# Side-chain replacements in a nanobody against Immunity protein 8

The target is Immunity protein 8 from Eubacteriales.

Target sequence: MEDIFYLSTKKINVKDINKIAEKVNVKSTFIPKTLDVLEIEYCDGITASWFNMSLCEFQEPEDEKFLNDNKIEAVFCISHHPRNLKIIMPHIKNVLKEYGGWIGNDNEKFQPWFNLENIESFEYQI

Starting nanobody, numbered sequentially along the chain: EVQLVESGGGLVQAGGSLRLSCVASGITLDDHWNAWYRQPPGNERDWVATIHKKYKMYADSVKGRFTVSRDNAKNTLYLQMNSLEPEDTATYYCWDFFNKIWGQGTLVTVSS

Modelled complex:
């Protein structure tokens, strides 16, 4: 399993991400009673989990400062199998289209970032 | 066979501390998404804390009082609970999101 991050300046939750999943005709979605994750089956055997990290109190002062300085109001970690990311991308692009923001990586300050305008550079690297 | 086993629960006075442990066998916790949940008497399970890599998240009711951690060498998840309140009384469960398994639970009772 690998991680990528979705960051937005909009206050959004797992239900908002789920509405976009419905638009791209995923096979099924599930939001546990705890509301901390959205689990998606995109097609047979191809799944990902969107963990709501907006509830995260980041322990490193530099991460918290970074999020505040960029006015980030929502952070999601997308945990996926590496081979499946191309199948997930239509959902990700529609989330970016609706709510703006960026796809980031599991690195310092979530770098590098990709928005809707340059997301093809990210896809090419996959 | 995959198992999660919680321990460290007990009776404690309000204001006290406990450390819960969750030992995994048959799987490696490593970079998994792991969480602590609790079930107060007569209620549904509530989320308490989640750990993934360096990232830690807490329910508002426990922020500043509880700390989740993991020791990968011991394949063990921890919950350090400080400044305990009677409302923290519950059976505490660990959860592994990857394997979709629960532990059996450990009872924590906080008396006033």
């Amino acid at each position: 399993m690998e991680d990528i991050f979705y960051l937005s300046t909009k206050k959004i939750n797992v239900k908002d991400i789920n509405k976009i999943a419905e638009k791209v005709n995923v096979k099924s979605t599930f939001i546990p009673k705890t509301l901390d994750v959205l689990e998606i089956e995109y097609c047979d055997g191809i799944t990902a989990s969107w963990f709501n990290m907006s509830l995260c109190e980041f322990q490193e002062p530099e991460d918290e400062k970074f999020l505040n300085d960029n006015k980030i109001e929502a952070v999601f970690c997308i945990s996926h199998h590496p081979r499946n990311l191309k199948i997930i991308m239509p959902h990700i692009k529609n989330v970016l289209k609706e709510y703006g923001g960026w796809i980031g990586n599991d690195n310092e300050k979530f770098q590098p970032w990709f928005n809707l305008e340059n997301i093809e550079s990210f896809e090419y690297q996959i | 066979e995959v198992q999660l086993v919680e321990s460290g629960g007990g009776l404690v006075q309000a204001g006290g501390s406990l450390r819960l442990s969750c030992v995994a066998s048959g799987i490696t916790l490593d970079d998994h998404w792991n969480a602590w949940y609790r079930q107060p008497p007569g209620n549904e399970r509530d989320w308490v804390a989640t750990i993934h890599k360096k990232y830690k998240m807490y329910a508002d009711s426990v922020k500043g009082r509880f700390t989740v951690s993991r020791d990968n060498a011991k394949n063990t998840l921890y919950l350090q609970m400080n400044s305990l309140e009677p409302e923290d009384t519950a059976t505490y469960y660990c959860w592994d999101f990857f394997n979709k398994i629960w532990g059996q639970g450990t009872l924590v009772t906080v008396s006033s």

All structures and binding changes are computational predictions, not measurements.

## Y55L + M57R

In the binder's CDR2, Tyr55 rests against target Phe5, Met53 and Phe58 and hydrogen-bonds to Asp106, while binder Met57 lies on target Met53, Leu55 and Cys56. The Y55L + M57R variant shows greatly reduced predicted binding, so the starting sequence remains the working design.

The leucine reaches only target Met53 and Cys56. The arginine gains a salt bridge to target Asp36 and a hydrogen bond to the Asn52 backbone, but the nanobody shifts and its Lys53 separates from target Asp3. The new polar contacts apparently cannot repay these losses.

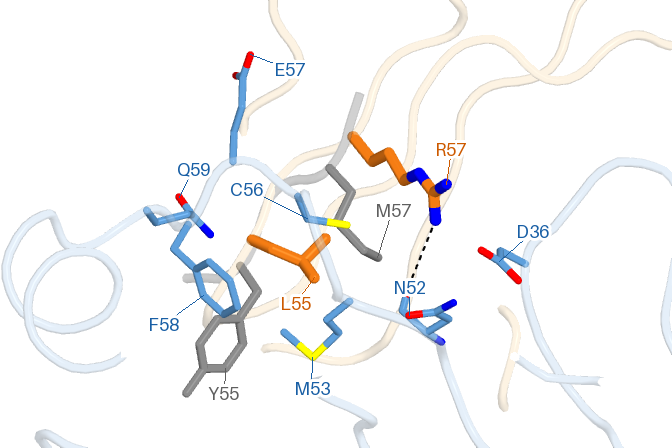
Y55L + M57R near target Asp36, Asn52, Met53 and Phe58, with old side chains in gray, new ones in orange and target residues in blue. Only one of the repeated predictions is pictured each time, with dashes for its possible hydrogen bonds; the discussion ignores those that don't recur across predictions.

## K53T + K56G + F97V

Binder Lys53 forms salt bridges with target Asp3 and Asp106, binder Lys56 grazes target Cys56 and Glu57, and Phe97 in CDR3 lies against target Phe51. The predicted effect on binding is a large reduction, and the working design stands.

No reliable pose emerges. Threonine cannot supply the charge that the aspartates favor, glycine may loosen the loop, and valine offers less nonpolar surface; any of these could contribute.

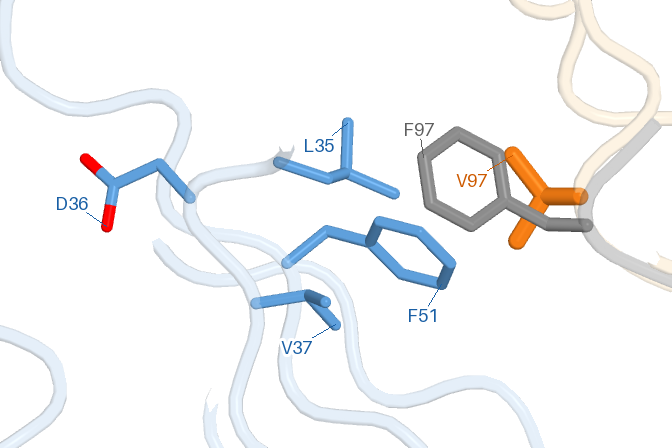
F97V beside target Leu35, Val37 and Phe51.

## K56M + M57Q + Y58R

These replacements cover binder Lys56, at the edge of the interface, Met57, on the nonpolar patch around target Met53, and Tyr58, which brushes target Leu55. Here the combination lowers predicted binding and is discarded.

Binder Arg58 gains a salt bridge to target Glu57, while Met56 makes only glancing contact. Binder Gln57 hydrogen-bonds to the target's Asn52 backbone and still touches Met53, but gives up Leu55 and Cys56. A polar amide probably covers this patch poorly.

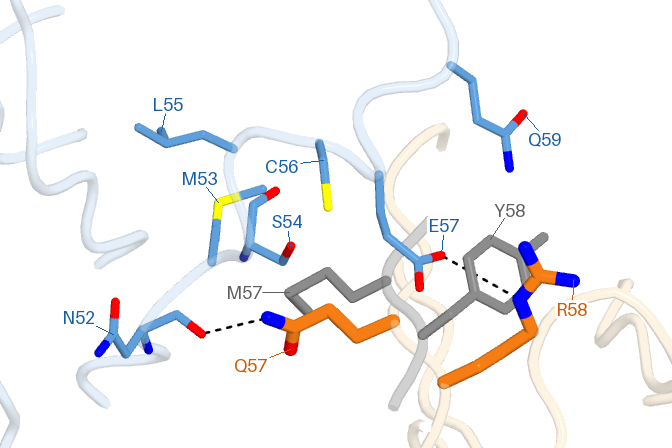
M57Q + Y58R with target Asn52, Met53, Leu55 and Glu57.

## Y55W + F97L

Binder Tyr55 combines ring packing with a hydrogen bond to target Asp106, and binder Phe97 meets target Phe51. Under Y55W + F97L, the interface is expected to become weaker, and neither replacement is kept.

Tryptophan preserves the packing and adds target Cys56, but loses the bond to Asp106. The leucine leaves target Phe51 and only skims Glu39 and Ser49. Staying aromatic or nonpolar thus seems insufficient when specific contacts disappear.

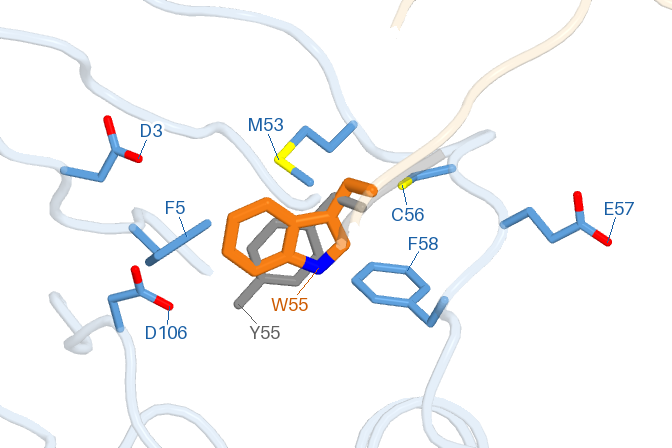
Y55W among target Phe5, Met53, Cys56, Phe58 and Asp106.

## K53R + Y55D + K56E

This CDR2 variant alters Lys53, the partner of target Asp3 and Asp106, along with the closely packed Tyr55 and peripheral Lys56. What it produces is much weaker predicted binding, and it is set aside.

The complex cannot be placed with confidence. Arginine conserves the positive charge, but the new carboxylates would face target Asp106 and Glu57, so repulsion plausibly compounds the loss of the tyrosine ring.

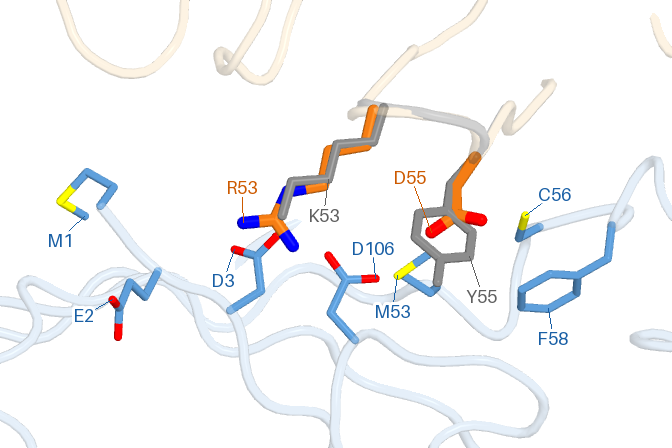
Y55D and K53R laid onto the earlier design's pose, near target Asp3, Met53, Phe58 and Asp106.

## H52T + F97Y

Binder His52 in CDR2 both contacts and hydrogen-bonds to target Asp3, while binder Phe97 sits against target Phe51. Compared with the working design, H52T + F97Y is predicted to reduce affinity sharply and is dropped.

The pose is uncertain. Threonine may be too short to reach the aspartate, or tyrosine may bring a hydroxyl into nonpolar surroundings.

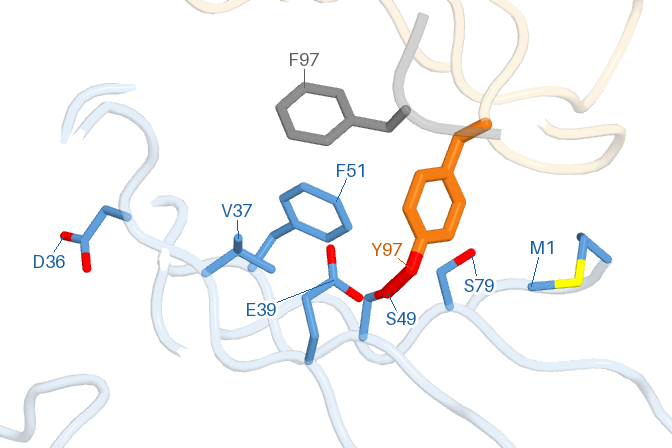
F97Y near target Glu39, Ser49, Phe51 and Ser79.

## K56V + Y58R

Binder Lys56 has only marginal contact with target Cys56 and Glu57, as does binder Tyr58 with target Leu55. The K56V + Y58R variant shows improved predicted binding and becomes the working design.

Binder Val56 forms a backbone-to-backbone hydrogen bond with target Glu57, and binder Arg58 makes a salt bridge to the same residue. The β-branched valine may favor an extended backbone suited to this pairing. That salt bridge also appeared in K56M + M57Q + Y58R, which suggests that its value depends on the neighboring residues.

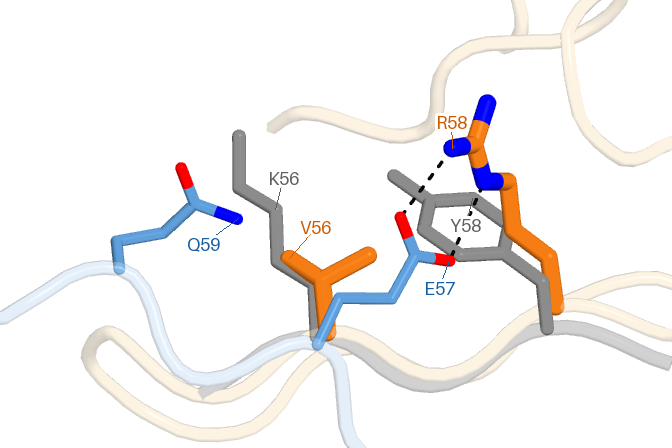
K56V + Y58R beside target Glu57 and Gln59.

## Y55R + R58E + F98R

Binder Tyr55 occupies the target's Phe5, Met53, Cys56 and Phe58 patch, binder Arg58 pairs with target Glu57, and Phe98 in CDR3 touches target Met1. Judged against the working design, the modelled effect is a large reduction in binding, so none is retained.

No dependable pose is found. Glutamate would turn attraction to target Glu57 into repulsion, while the arginines put charges where rings had packed.

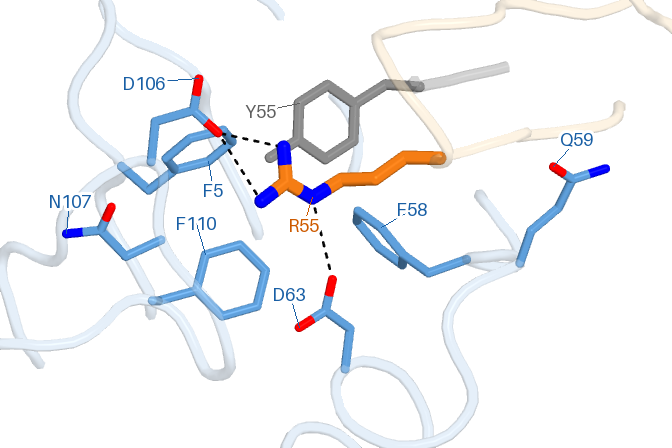
Y55R near target Phe5, Phe58, Asp63 and Asp106.

## N34T + M57F

Asn34 in the binder's CDR1 has no persistent target contact, whereas binder Met57 covers target Met53, Leu55 and Cys56. Here the pair raises predicted binding, and both enter the working design.

Binder Phe57 keeps the methionine's partners, and neighboring Arg58 gains a backbone hydrogen bond to target Glu57. A rigid ring may fill this nonpolar patch better, consistent with the poorer variants carrying arginine or glutamine here. Binder Thr34 also makes no lasting contact, though an indirect contribution cannot be excluded.

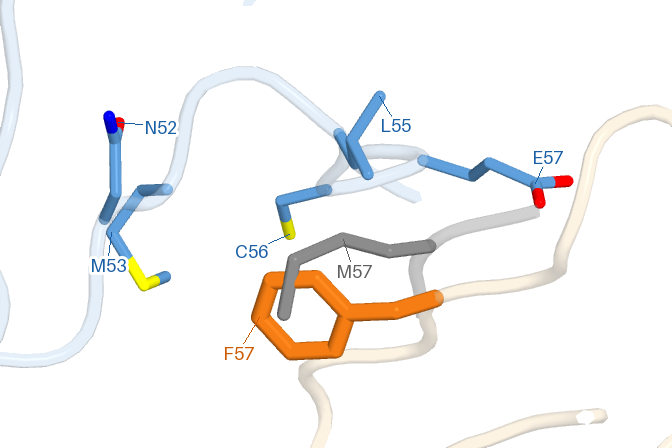
M57F against target Met53, Leu55 and Cys56.

## W33Y + K53R

Trp33 in the binder's CDR1 lies on target Phe51 and Cys77 and hydrogen-bonds to Ser79; binder Lys53 bridges target Asp3 and Asp106. Under these replacements, the interface is predicted to become far weaker, and the working design is unchanged.

No convincing pose remains. Although both replacements are conservative, tyrosine positions its hydrogen-bond donor differently from tryptophan, and arginine's broad tip may fit the aspartates less well.

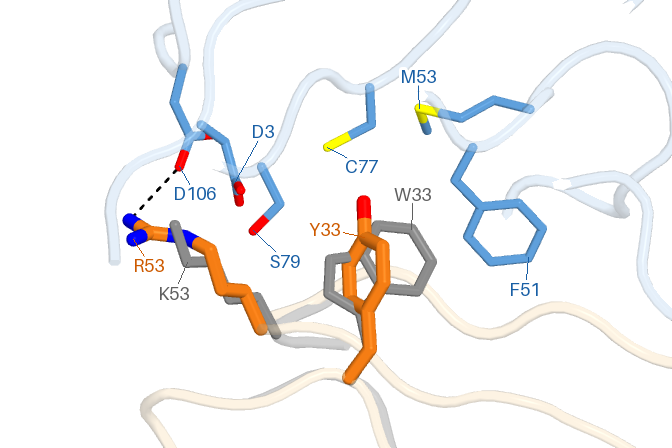
W33Y + K53R with target Asp3, Phe51, Cys77, Ser79 and Asp106.

## D31P + Y55E + F97Q

Asp31 in the binder's CDR1 just reaches target Met1, binder Tyr55 bonds to target Asp106 from its nonpolar patch, and binder Phe97 now contacts target Leu35 and Phe51. The variant produces much weaker modelled binding and is not pursued.

Its placement is unresolved. Polar side chains replace rings at separate nonpolar sites, a likely cost, and proline may also constrain CDR1.

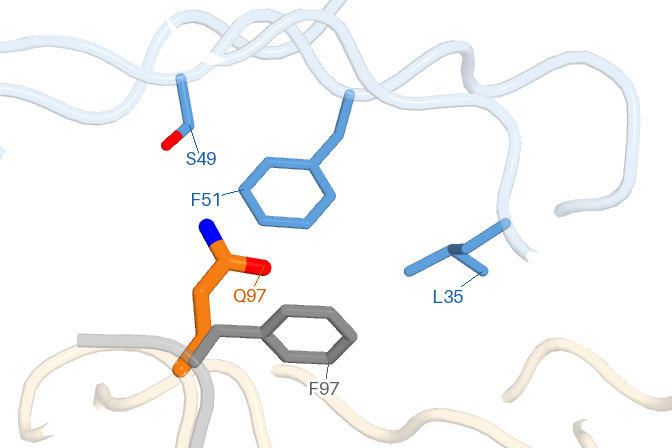
F97Q laid onto the earlier design's pose, beside target Leu35, Ser49 and Phe51.

## K54L + R58K

In CDR2, Lys54 forms a salt bridge with target Asp63, and Arg58 engages target Glu57 through packing, charge and a backbone hydrogen bond. K54L + R58K is predicted to reduce affinity relative to the working design, which is retained.

Binder Leu54 loses the salt bridge and merely grazes target Gln59. Binder Lys58 keeps the packing and charge pairing but lacks the backbone bond. Either that loss or the removal of positive charge near an acidic surface could be responsible.

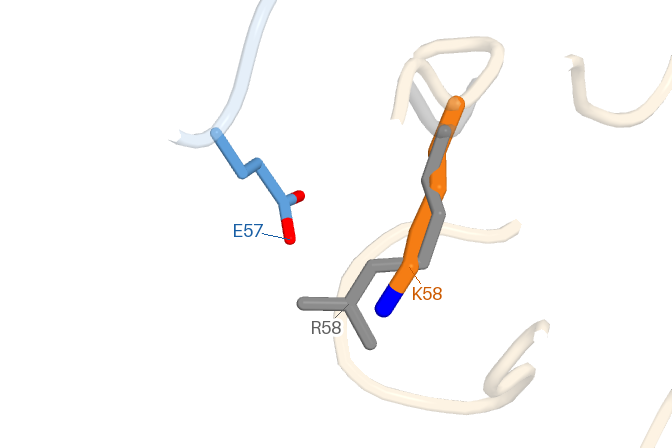
R58K beside target Glu57.

## W33F + V56K

Binder Trp33 contacts target Phe51, Cys77 and Ser79, and the backbone of binder Val56 pairs with that of target Glu57. The variant shows strongly reduced predicted binding and is discarded.

The restored lysine maintains the backbone pairing, so that bond does not require valine. Phenylalanine touches the same target residues as tryptophan but cannot hydrogen-bond to Ser79. The missing indole NH is the likelier cause, although the lysine may contribute.

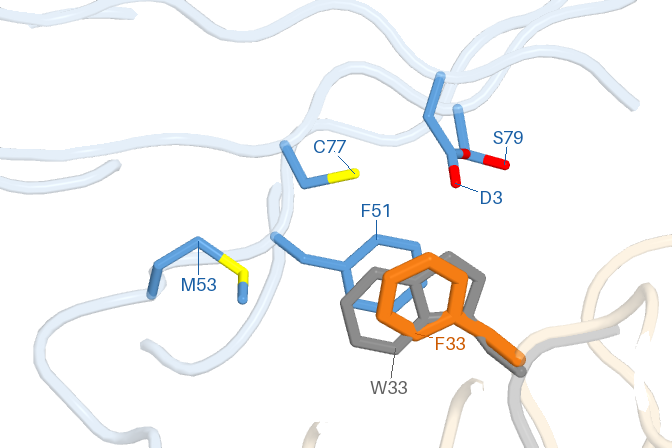
W33F among target Phe51, Cys77 and Ser79.

## W33Q + K53N + F57L

The binder residues replaced are Trp33 on target Phe51 and Cys77, Lys53 between target Asp3 and Asp106, and Phe57 on the target's Met53 patch. The computed effect on binding is a large reduction, leaving the working design in place.

No trustworthy pose results. The amides can hydrogen-bond but supply neither a broad ring nor a positive charge, and leucine probably covers less of its patch.

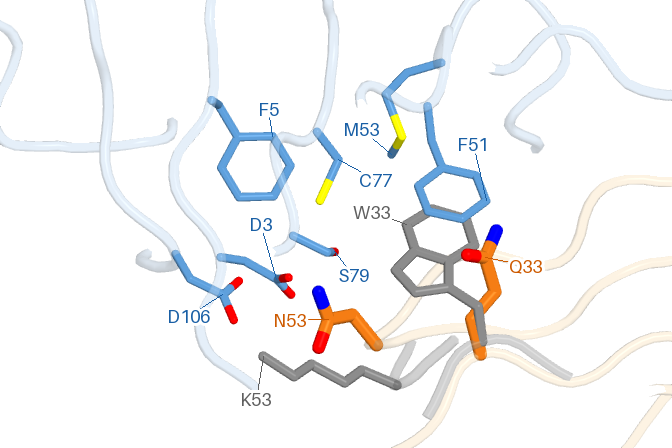
W33Q and K53N laid onto the earlier design's pose, with target Asp3, Phe51, Ser79 and Asp106.

## Y55N + R58N

Binder Tyr55 spans the target's Phe5 patch and Asp106, while binder Arg58 holds target Glu57. Here the asparagines lower predicted binding greatly, and neither is adopted.

The binding geometry is uncertain. Short and neutral, asparagine is unlikely to reproduce either the tyrosine's packing or the arginine's reach and charge.

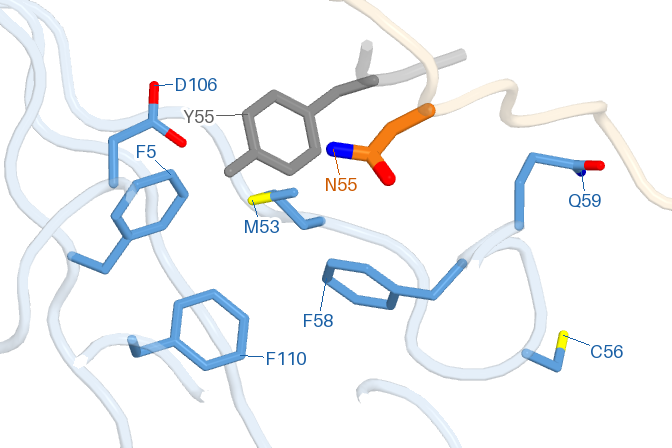
Y55N near target Phe5, Met53, Phe58 and Asp106.

## W33R + Y55Q + F98Y

This variant changes an aromatic residue in each CDR: Trp33 on target Phe51 and Cys77, Tyr55 on the target's Phe5 patch, and Phe98 on target Met1 and Ser79. The modelled interface becomes far weaker, and the working design stands.

Again the pose is not well defined. Losing the rings at binder positions 33 and 55 probably dominates, so little can be inferred about F98Y.

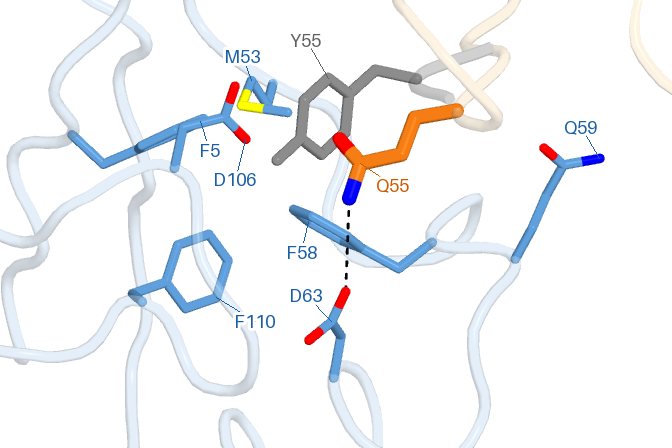
Y55Q near target Phe5, Met53, Phe58 and Asp106.

## K54R + F97I + F98L

Binder Lys54 pairs with target Asp63. In CDR3, Phe97 meets target Leu35 and Phe51, and Phe98 meets target Met1 and Ser79. Together these replacements produce tighter predicted binding, and all pass into the working design.

Binder Ile97 keeps both partners, Leu98 turns to target Phe51, and framework Tyr37 gains a hydrogen bond to target Thr34. Binder Arg54 loses the salt bridge and only brushes target Gln59, Asp63, Asp106 and Asn107, so that bridge appears dispensable. The aliphatic pair may fit more snugly around target Phe51, although no replacement is tested alone.

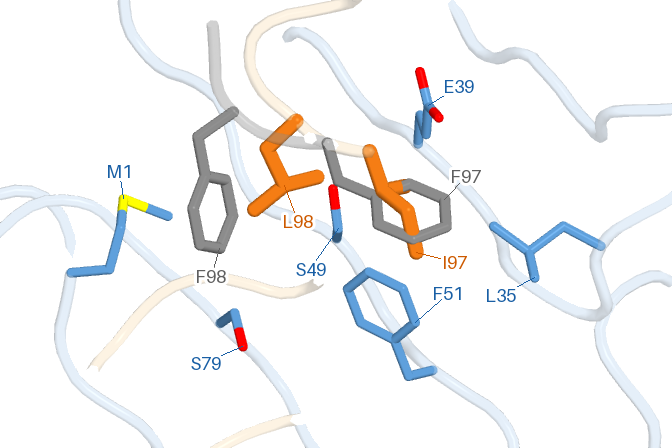
F97I + F98L with target Met1, Leu35, Phe51 and Ser79.

## W33F + V56I

Binder Trp33 still hydrogen-bonds to target Ser79 beside Phe51 and Cys77, and binder Val56 pairs with the target's Glu57 backbone. Compared with the working design, this variant is predicted to reduce affinity greatly and is not kept.

No reliable pose is obtained. Isoleucine closely resembles valine, and W33F has now accompanied a large loss with different partners, which points toward the missing tryptophan.

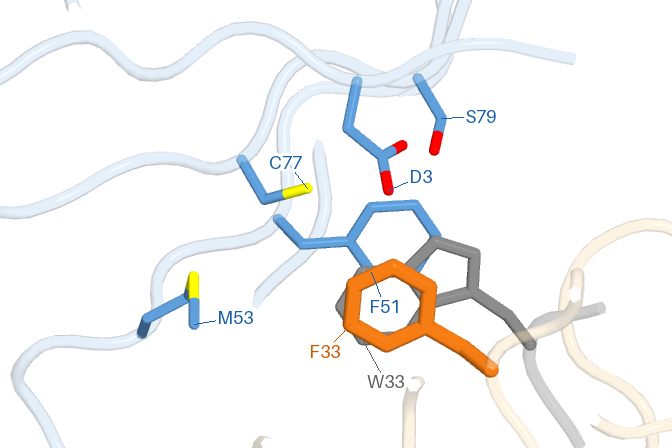
W33F beside target Phe51, Cys77 and Ser79.

## The final design and what the target favors

The best design overall carries N34T + K54R + K56V + M57F + Y58R + F97I + F98L. It has a confidently modelled interface and far better predicted binding than the start.

Final sequence: EVQLVESGGGLVQAGGSLRLSCVASGITLDDHWTAWYRQPPGNERDWVATIHKRYVFRADSVKGRFTVSRDNAKNTLYLQMNSLEPEDTATYYCWDILNKIWGQGTLVTVSS

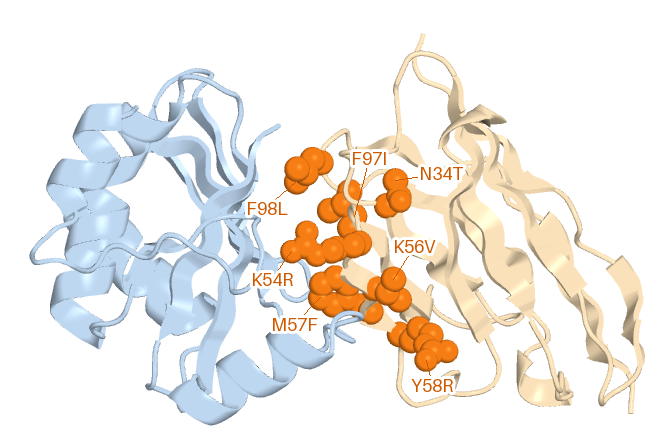
The whole final complex, with the target in pale blue, the binder in pale orange and side chains that differ from the start as orange spheres.

The predictions favor binder residues that combine packing with a well-placed hydrogen bond: Trp33 over target Phe51 and Cys77, bonded to Ser79, and Tyr55 on target Phe5, Met53, Cys56 and Phe58, bonded to Asp106. Every variant replacing either fares worse, although each also carries other changes. Nonpolar side chains suit the remaining patches, with binder Phe57 on target Met53, Leu55 and Cys56, and binder Ile97 and Leu98 around target Phe51.

The target's acidic residues favor donors and positive charges: binder His52 at Asp3, Lys53 at Asp3 and Asp106, and Arg58 at Glu57, supported by the backbone pairing of binder Val56. Binder Lys100 at target Glu39, and framework Tyr37 and Trp47 at target Thr34 and Leu55, complete the interface but are never varied.

The predictions argue against acidic residues at binder positions 55, 56 and 58, polar side chains at 57 and 97, and even conservative exchanges of Trp33, Lys53 or Tyr55.